The target, the IS66 family insertion sequence element accessory protein TnpB from Arachidicoccus, possibly one domain of it: MGMIALTNSCRYFVYQEFCNMRMSFNGLGGLVNNHMDANLLSGDIFIFINRRKNQCKLLRYCDDGFELYHKKLTKGTFEVPASGEIEAFQLQLMLSGIVVDKFKKKNRFYLKNVG

The starting design, a 75-residue minibinder: SLEERVEAVEQRYQRIARRNEAEFGITIEVQVVDVEVEELPDGGKIVDVFVDLIVTGENINDVIHVERIMHVPPQ

Co-folded model of the target and the binder:
């Protein structure tokens, strides 16, 4: 979850259709290029969620390369934001797997992205 | 060389791991678990390095799967 520094210096985009988590980098890049009003090379973070809402992938370009993160929840589901563009705190909440009436947030950590 | 580029990717995630260990009081082990290479017609390559970040700490055990994808230009 904290592998990426969540700042206001980049934008966070949730793809608005469910994605098969078996999609490769090339497939996900194609979705960005063909279906999102955003620049794949901008350094913005593109977020893809499966139909079961228990897996996500995050794609970004940095330091002359791409990074693709994959997280699978062992329990519960992501709370998918209604907006295509989201704030950093919304992404952090989503990645934490916070479910109403559950308190798993004290086991989370936050990674700084220092490139 | 390919080996040098894979080592650079490992070192990238080692640096990220060390910074986050200090901030959150956790241990992060970095393991390169696979490398895939696609040869391009011009002699360049697409290199996909698969890295697992194994996070341990008090009341936490997690694995984060990361791919670092890079273009290596022709020699």

The binder's third strand pairs with the target strand from Phe66 to His70, while its first helix reaches the target's Met3, Asp63, Glu67 and C-terminal tail. Every structure and outcome here comes from prediction, and no binding has been measured. All mutations are in the binder.

What verdict would you give glutamate 67 to tryptophan with arginine 68 to histidine? The binder's Glu67 rests on the target's Leu68, their backbones hydrogen bonded, and Arg68 bonds to the backbone of target Cys62 and Asp63. Very unfavourable; predicted binding drops sharply. No reliable complex emerges. The rings may fit this strand poorly, though neither can be blamed separately.

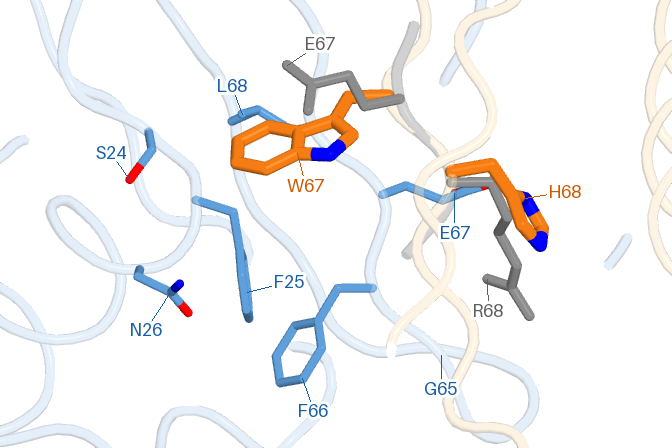
Glutamate 67 to tryptophan and arginine 68 to histidine on the earlier pose, near target Phe66, Glu67 and Leu68, with old side chains gray, new ones orange and target residues blue. Each close-up shows one of several predicted models, with close polar atoms joined by dashes; a bond that most other predictions lack is treated as absent in the text.

Do tyrosine 13 to phenylalanine and glutamate 23 to aspartate damage the interface? Tyr13 touches target Met3 and hydrogen bonds to target Glu67, while Glu23 forms a salt bridge with target Lys112. No, binding is predicted to benefit, and this becomes the running best. The binder shifts: Phe13 grazes target Glu67 and Tyr69, Asp23 has no lasting partner, and Arg68 gains a salt bridge to target Glu67. That rearrangement may explain the gain, which belongs to both mutations together.

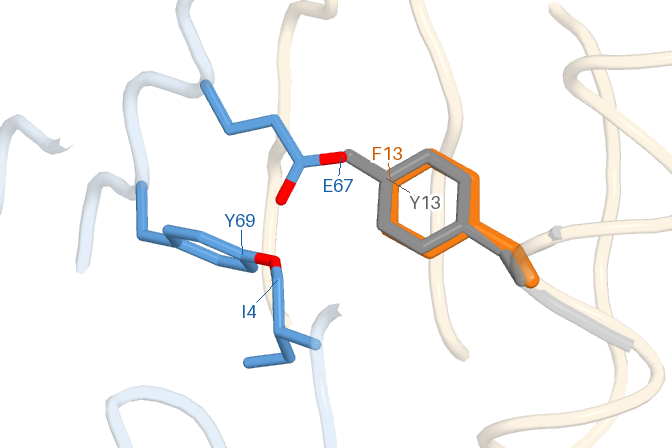
Tyrosine 13 to phenylalanine, the old binder laid onto the new pose, near target Ile4, Glu67 and Tyr69.

Does asparagine 20 to aspartate weaken predicted binding? Asn20 only brushes target Met3. No, it strengthens it, and the mutation is kept. The pose moves again, with Asp20 lying against target Gly2 and hydrogen bonding to Met3's backbone. A carboxylate is a good acceptor for exposed backbone amides, which probably suits this loop.

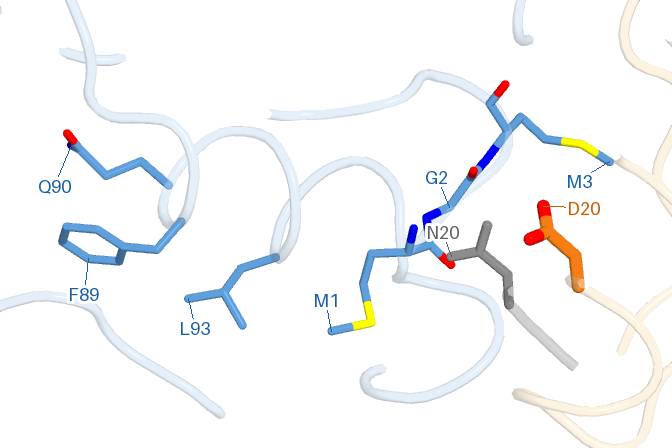
Asparagine 20 to aspartate, near target Met1, Gly2 and Met3.

Which way does predicted binding move with phenylalanine 13 to leucine and isoleucine 16 to phenylalanine? Phe13 now lies against target Glu67 and Tyr69, and Ile16 against target Met3. Steeply downward. The model finds no convincing placement; losing one ring or crowding in the other could be responsible.

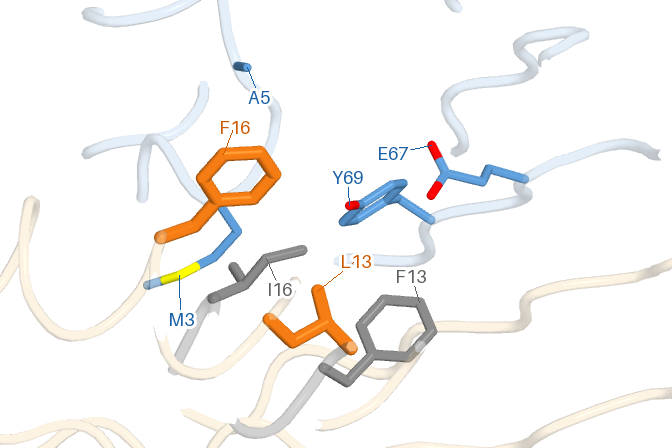
Phenylalanine 13 to leucine and isoleucine 16 to phenylalanine, near target Met3, Glu67 and Tyr69.

How would you judge isoleucine 64 to valine with glutamate 67 to aspartate? Ile64 touches target Met3, and the binder's Glu67 sits on target Leu68. Unfavourable; predicted binding goes down. Val64 meets target Tyr69 instead, and Asp67 keeps the backbone bond but loses the packing on Leu68. Both side chains are a carbon shorter, and either may fall short of its former partner.

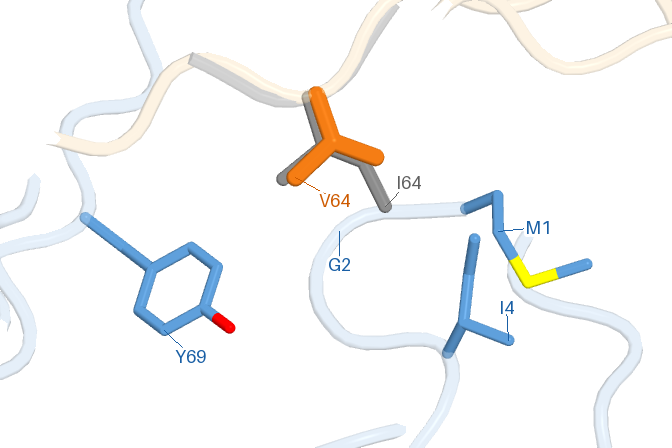
Isoleucine 64 to valine, the old binder laid onto the new pose, near target Ile4 and Tyr69.

Can you tell whether isoleucine 60 to valine with valine 66 to phenylalanine harms the interface? Ile60 skims target Val99, and Val66 nestles against target Tyr69. Yes, predicted binding suffers badly. No dependable pose remains, perhaps because the paired strands prefer a compact, beta-branched residue at 66.

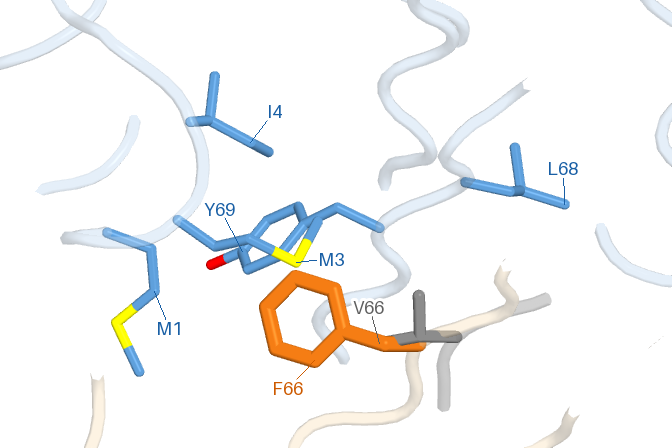
Valine 66 to phenylalanine, near target Met3, Leu68 and Tyr69.

Do glutamate 3 to proline and isoleucine 60 to valine weaken predicted binding? Glu3 has no regular partner on the target, and Ile60 just reaches target Val99. No, they strengthen it, and both join the running best. Neither new residue holds a steady contact here, so contacts leave the gain unexplained. Since Val60 is tolerated, Phe66 looks the likelier cause of the previous trial's loss.

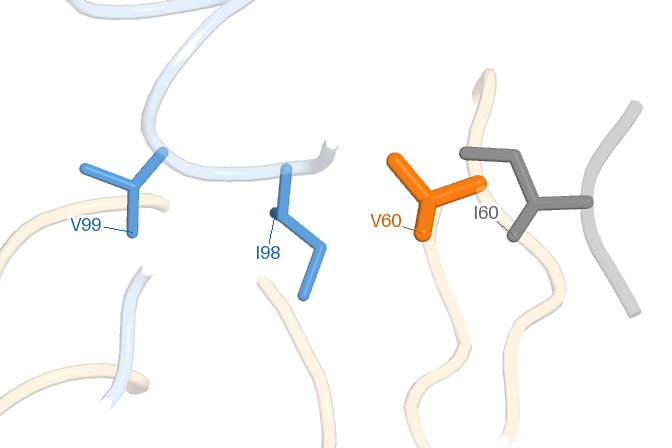
Isoleucine 60 to valine, near target Ile98 and Val99.

In which direction does aspartate 23 to glutamine take predicted binding? Asp23 makes no consistent contact with the target. Neither; it stays about level, and Asp23 remains. Gln23 finds no partner either, so the charge here seems to matter little.

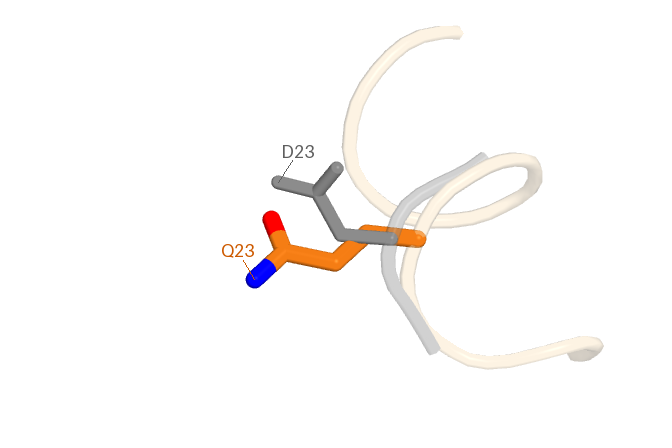
Aspartate 23 to glutamine, with no target residue close enough to draw.

What is your verdict on aspartate 23 to glutamine together with arginine 68 to isoleucine? Asp23 is still unpartnered, while Arg68 bonds to the backbone of target Cys62 and Asp63, lies along Gly65 and forms a salt bridge with target Glu67. Strongly unfavourable for predicted binding. The complex becomes uncertain. As Gln23 alone is neutral, the loss points to Ile68, which has neither arginine's charge nor its side-chain hydrogen bond donors.

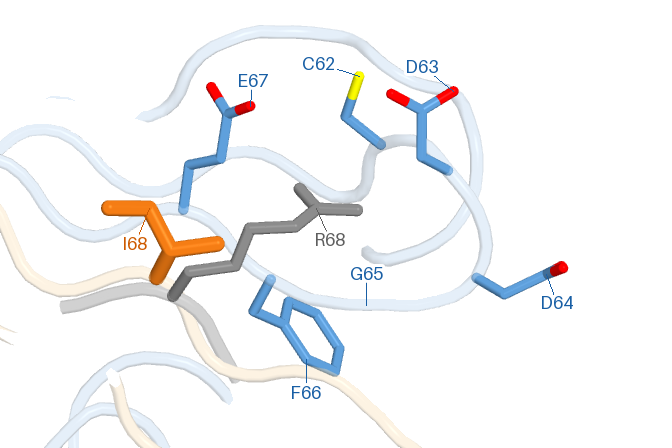
Arginine 68 to isoleucine, near target Cys62, Asp63, Gly65 and Glu67.

Would isoleucine 26 to phenylalanine damage the interface? Ile26 sits in a loop without lasting target contact. No, binding is predicted to hold, and the running best is unchanged. Phe26 does reach target Met1, but touching a chain end, often a mobile spot, apparently adds little.

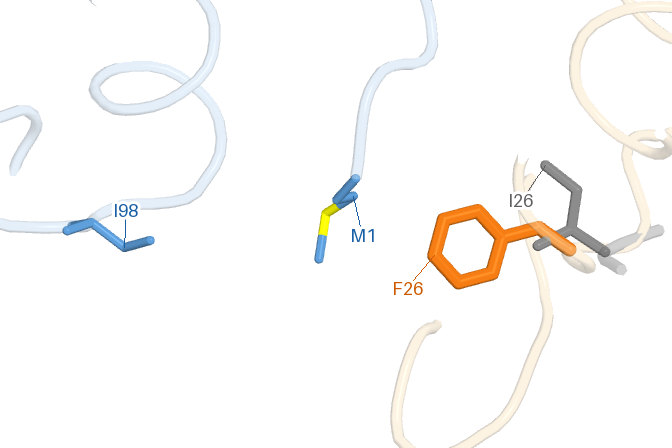
Isoleucine 26 to phenylalanine, near target Met1 and Ile98.

Is predicted binding weakened by aspartate 20 to leucine with isoleucine 64 to valine? In the current model, Asp20 lightly touches target Gly2 and Met3, and Ile64 grazes target Met3, Tyr69 and His70. Yes, greatly. The binder shifts, Leu20 settles on target Ile4, and Val64 no longer reaches Met3. Leucine's side chain cannot hydrogen bond to the loop, a plausible cost, though Val64 may contribute.

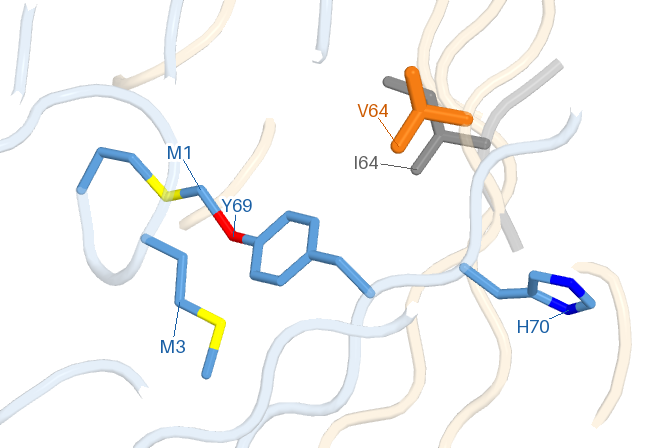
Isoleucine 64 to valine, near target Met3, Tyr69 and His70.

Where does arginine 19 to valine send predicted binding? Arg19 makes only glancing contact with target Gly2. Upward, giving a new running best. Val19 and the binder's Ile16 both press against Gly2, and Asp20 gains hydrogen bonds to the backbone of target Ile4 and Ala5. A small nonpolar side chain probably lets the loop lie closer to the helix.

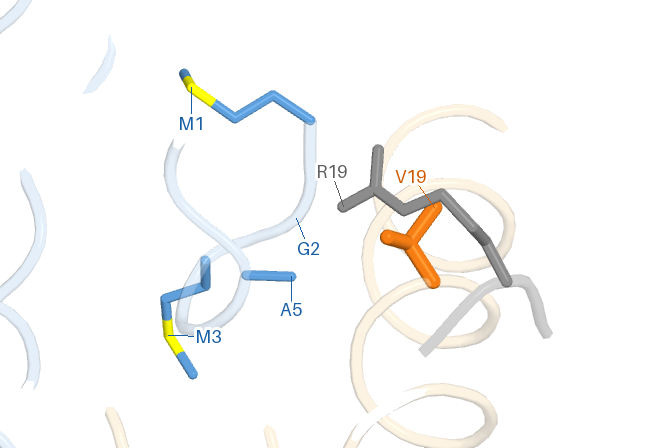
Arginine 19 to valine, near target Gly2, Met3 and Ala5.

How would you rate isoleucine 16 to glutamine with valine 66 to arginine? Ile16 rests on target Gly2, and Val66 on target Tyr69. Very unfavourable; predicted binding falls a long way. Arg66 keeps Tyr69, bonds to the backbone of target Met3 and Leu68, and forms a salt bridge with target Glu67. But the pose shifts, Gln16 hardly reaches Gly2, and Phe13 and Val19 lose their packing. The new polar links apparently cannot repay that loss.

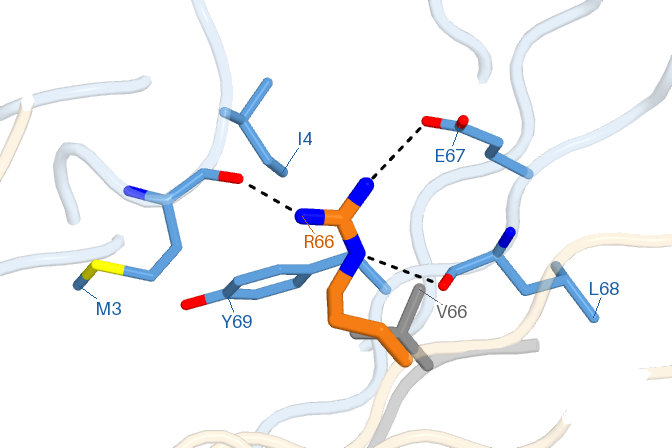
Valine 66 to arginine, near target Met3, Glu67, Leu68 and Tyr69.

Does glutamate 67 to aspartate, on its own, hurt the interface? The binder's Glu67 has both a backbone bond and packing with target Leu68. Yes, binding is predicted to suffer heavily. Asp67 retains only the backbone bond, and elsewhere Asp23 loses a contact with target Ala5, as does Phe24 with target Val99. The charge is unchanged, so length seems to matter.

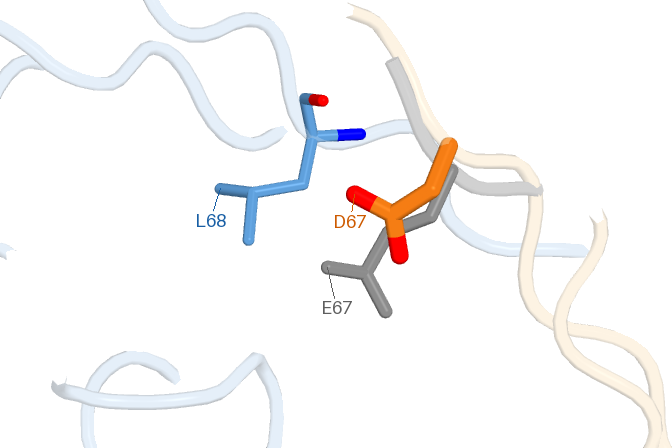
Glutamate 67 to aspartate, beside target Leu68.

Does glutamate 67 to serine weaken predicted binding? Again the residue being replaced lies against target Leu68. Yes, by a wide margin. Ser67 keeps the backbone bond without the packing. Although Ile46 picks up target Phe25, Phe13 loses target Tyr69 and Phe24 loses target Lys102. Like aspartate, serine is probably too short to cover the leucine.

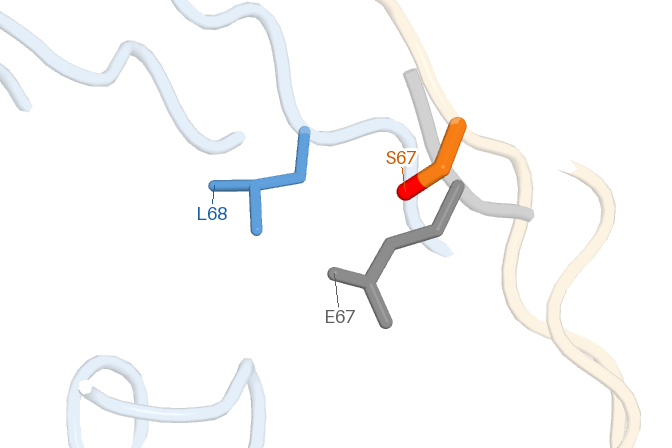
Glutamate 67 to serine, beside target Leu68.

Which way does phenylalanine 24 to tyrosine move predicted binding? Phe24 sits among target Ile4, Ala5, Val99 and Lys102. Sharply downward. Tyr24 touches Val99 and Phe103 instead, while Asp20 and Asp23 both lose target Ala5. The hydroxyl probably fits this largely nonpolar pocket poorly, displacing the ring from the loop.

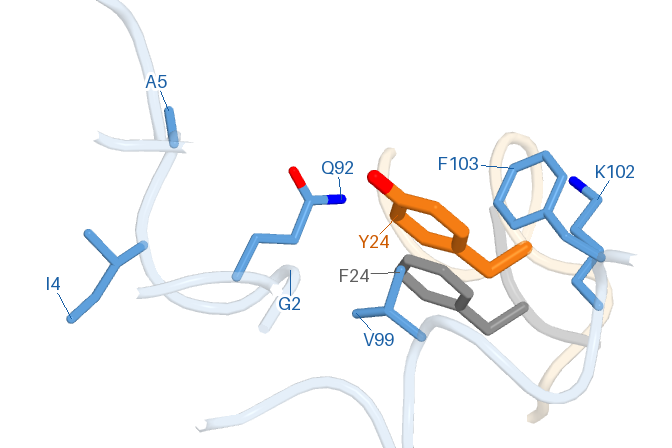
Phenylalanine 24 to tyrosine, near target Ile4, Ala5, Val99, Lys102 and Phe103.

The best design overall carries Pro3, Phe13, Val19, Asp20, Asp23 and Val60, and is predicted to bind far better than the start, with a confidently modelled interface: SLPERVEAVEQRFQRIARVDEADFGITIEVQVVDVEVEELPDGGKIVDVFVDLIVTGENVNDVIHVERIMHVPPQ

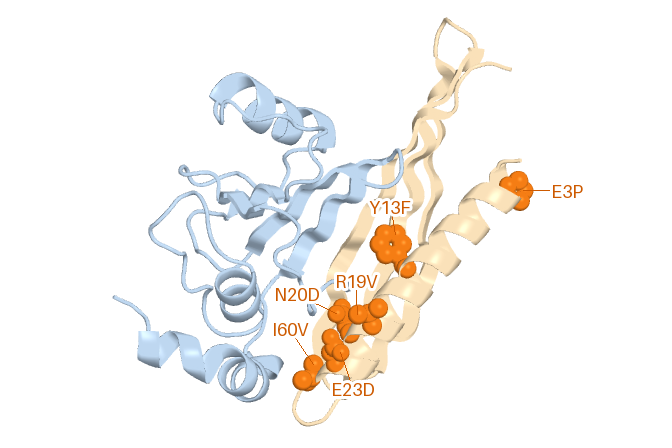
The final complex, target pale blue and binder pale orange, with side chains that differ from the start as orange spheres.

For this target, the predictions favor a binder strand, residues 65 to 69, paired with the target's Phe66 to His70. That strand wants glutamate's reach at 67 to cover target Leu68, and arginine at 68 for the target's Cys62 and Asp63 backbone and Glu67 carboxylate. Compact nonpolar Val66 and Ile64 also appear preferable, though they are only changed alongside other residues.

On the helix, the predictions favor Phe13 against target Tyr69, aliphatic residues at 16 and 19 against target Gly2, aspartate at 20 for the backbone of target Met3 to Ala5, and phenylalanine at 24 between target Ile4 and Val99. Positions 23 and 26 accept the single mutations tried. The things to avoid are shortening 67, making 68 nonpolar, adding a hydroxyl at 24 and, less certainly, putting bulk at 66 or trading nonpolar packing for extra polar bonds.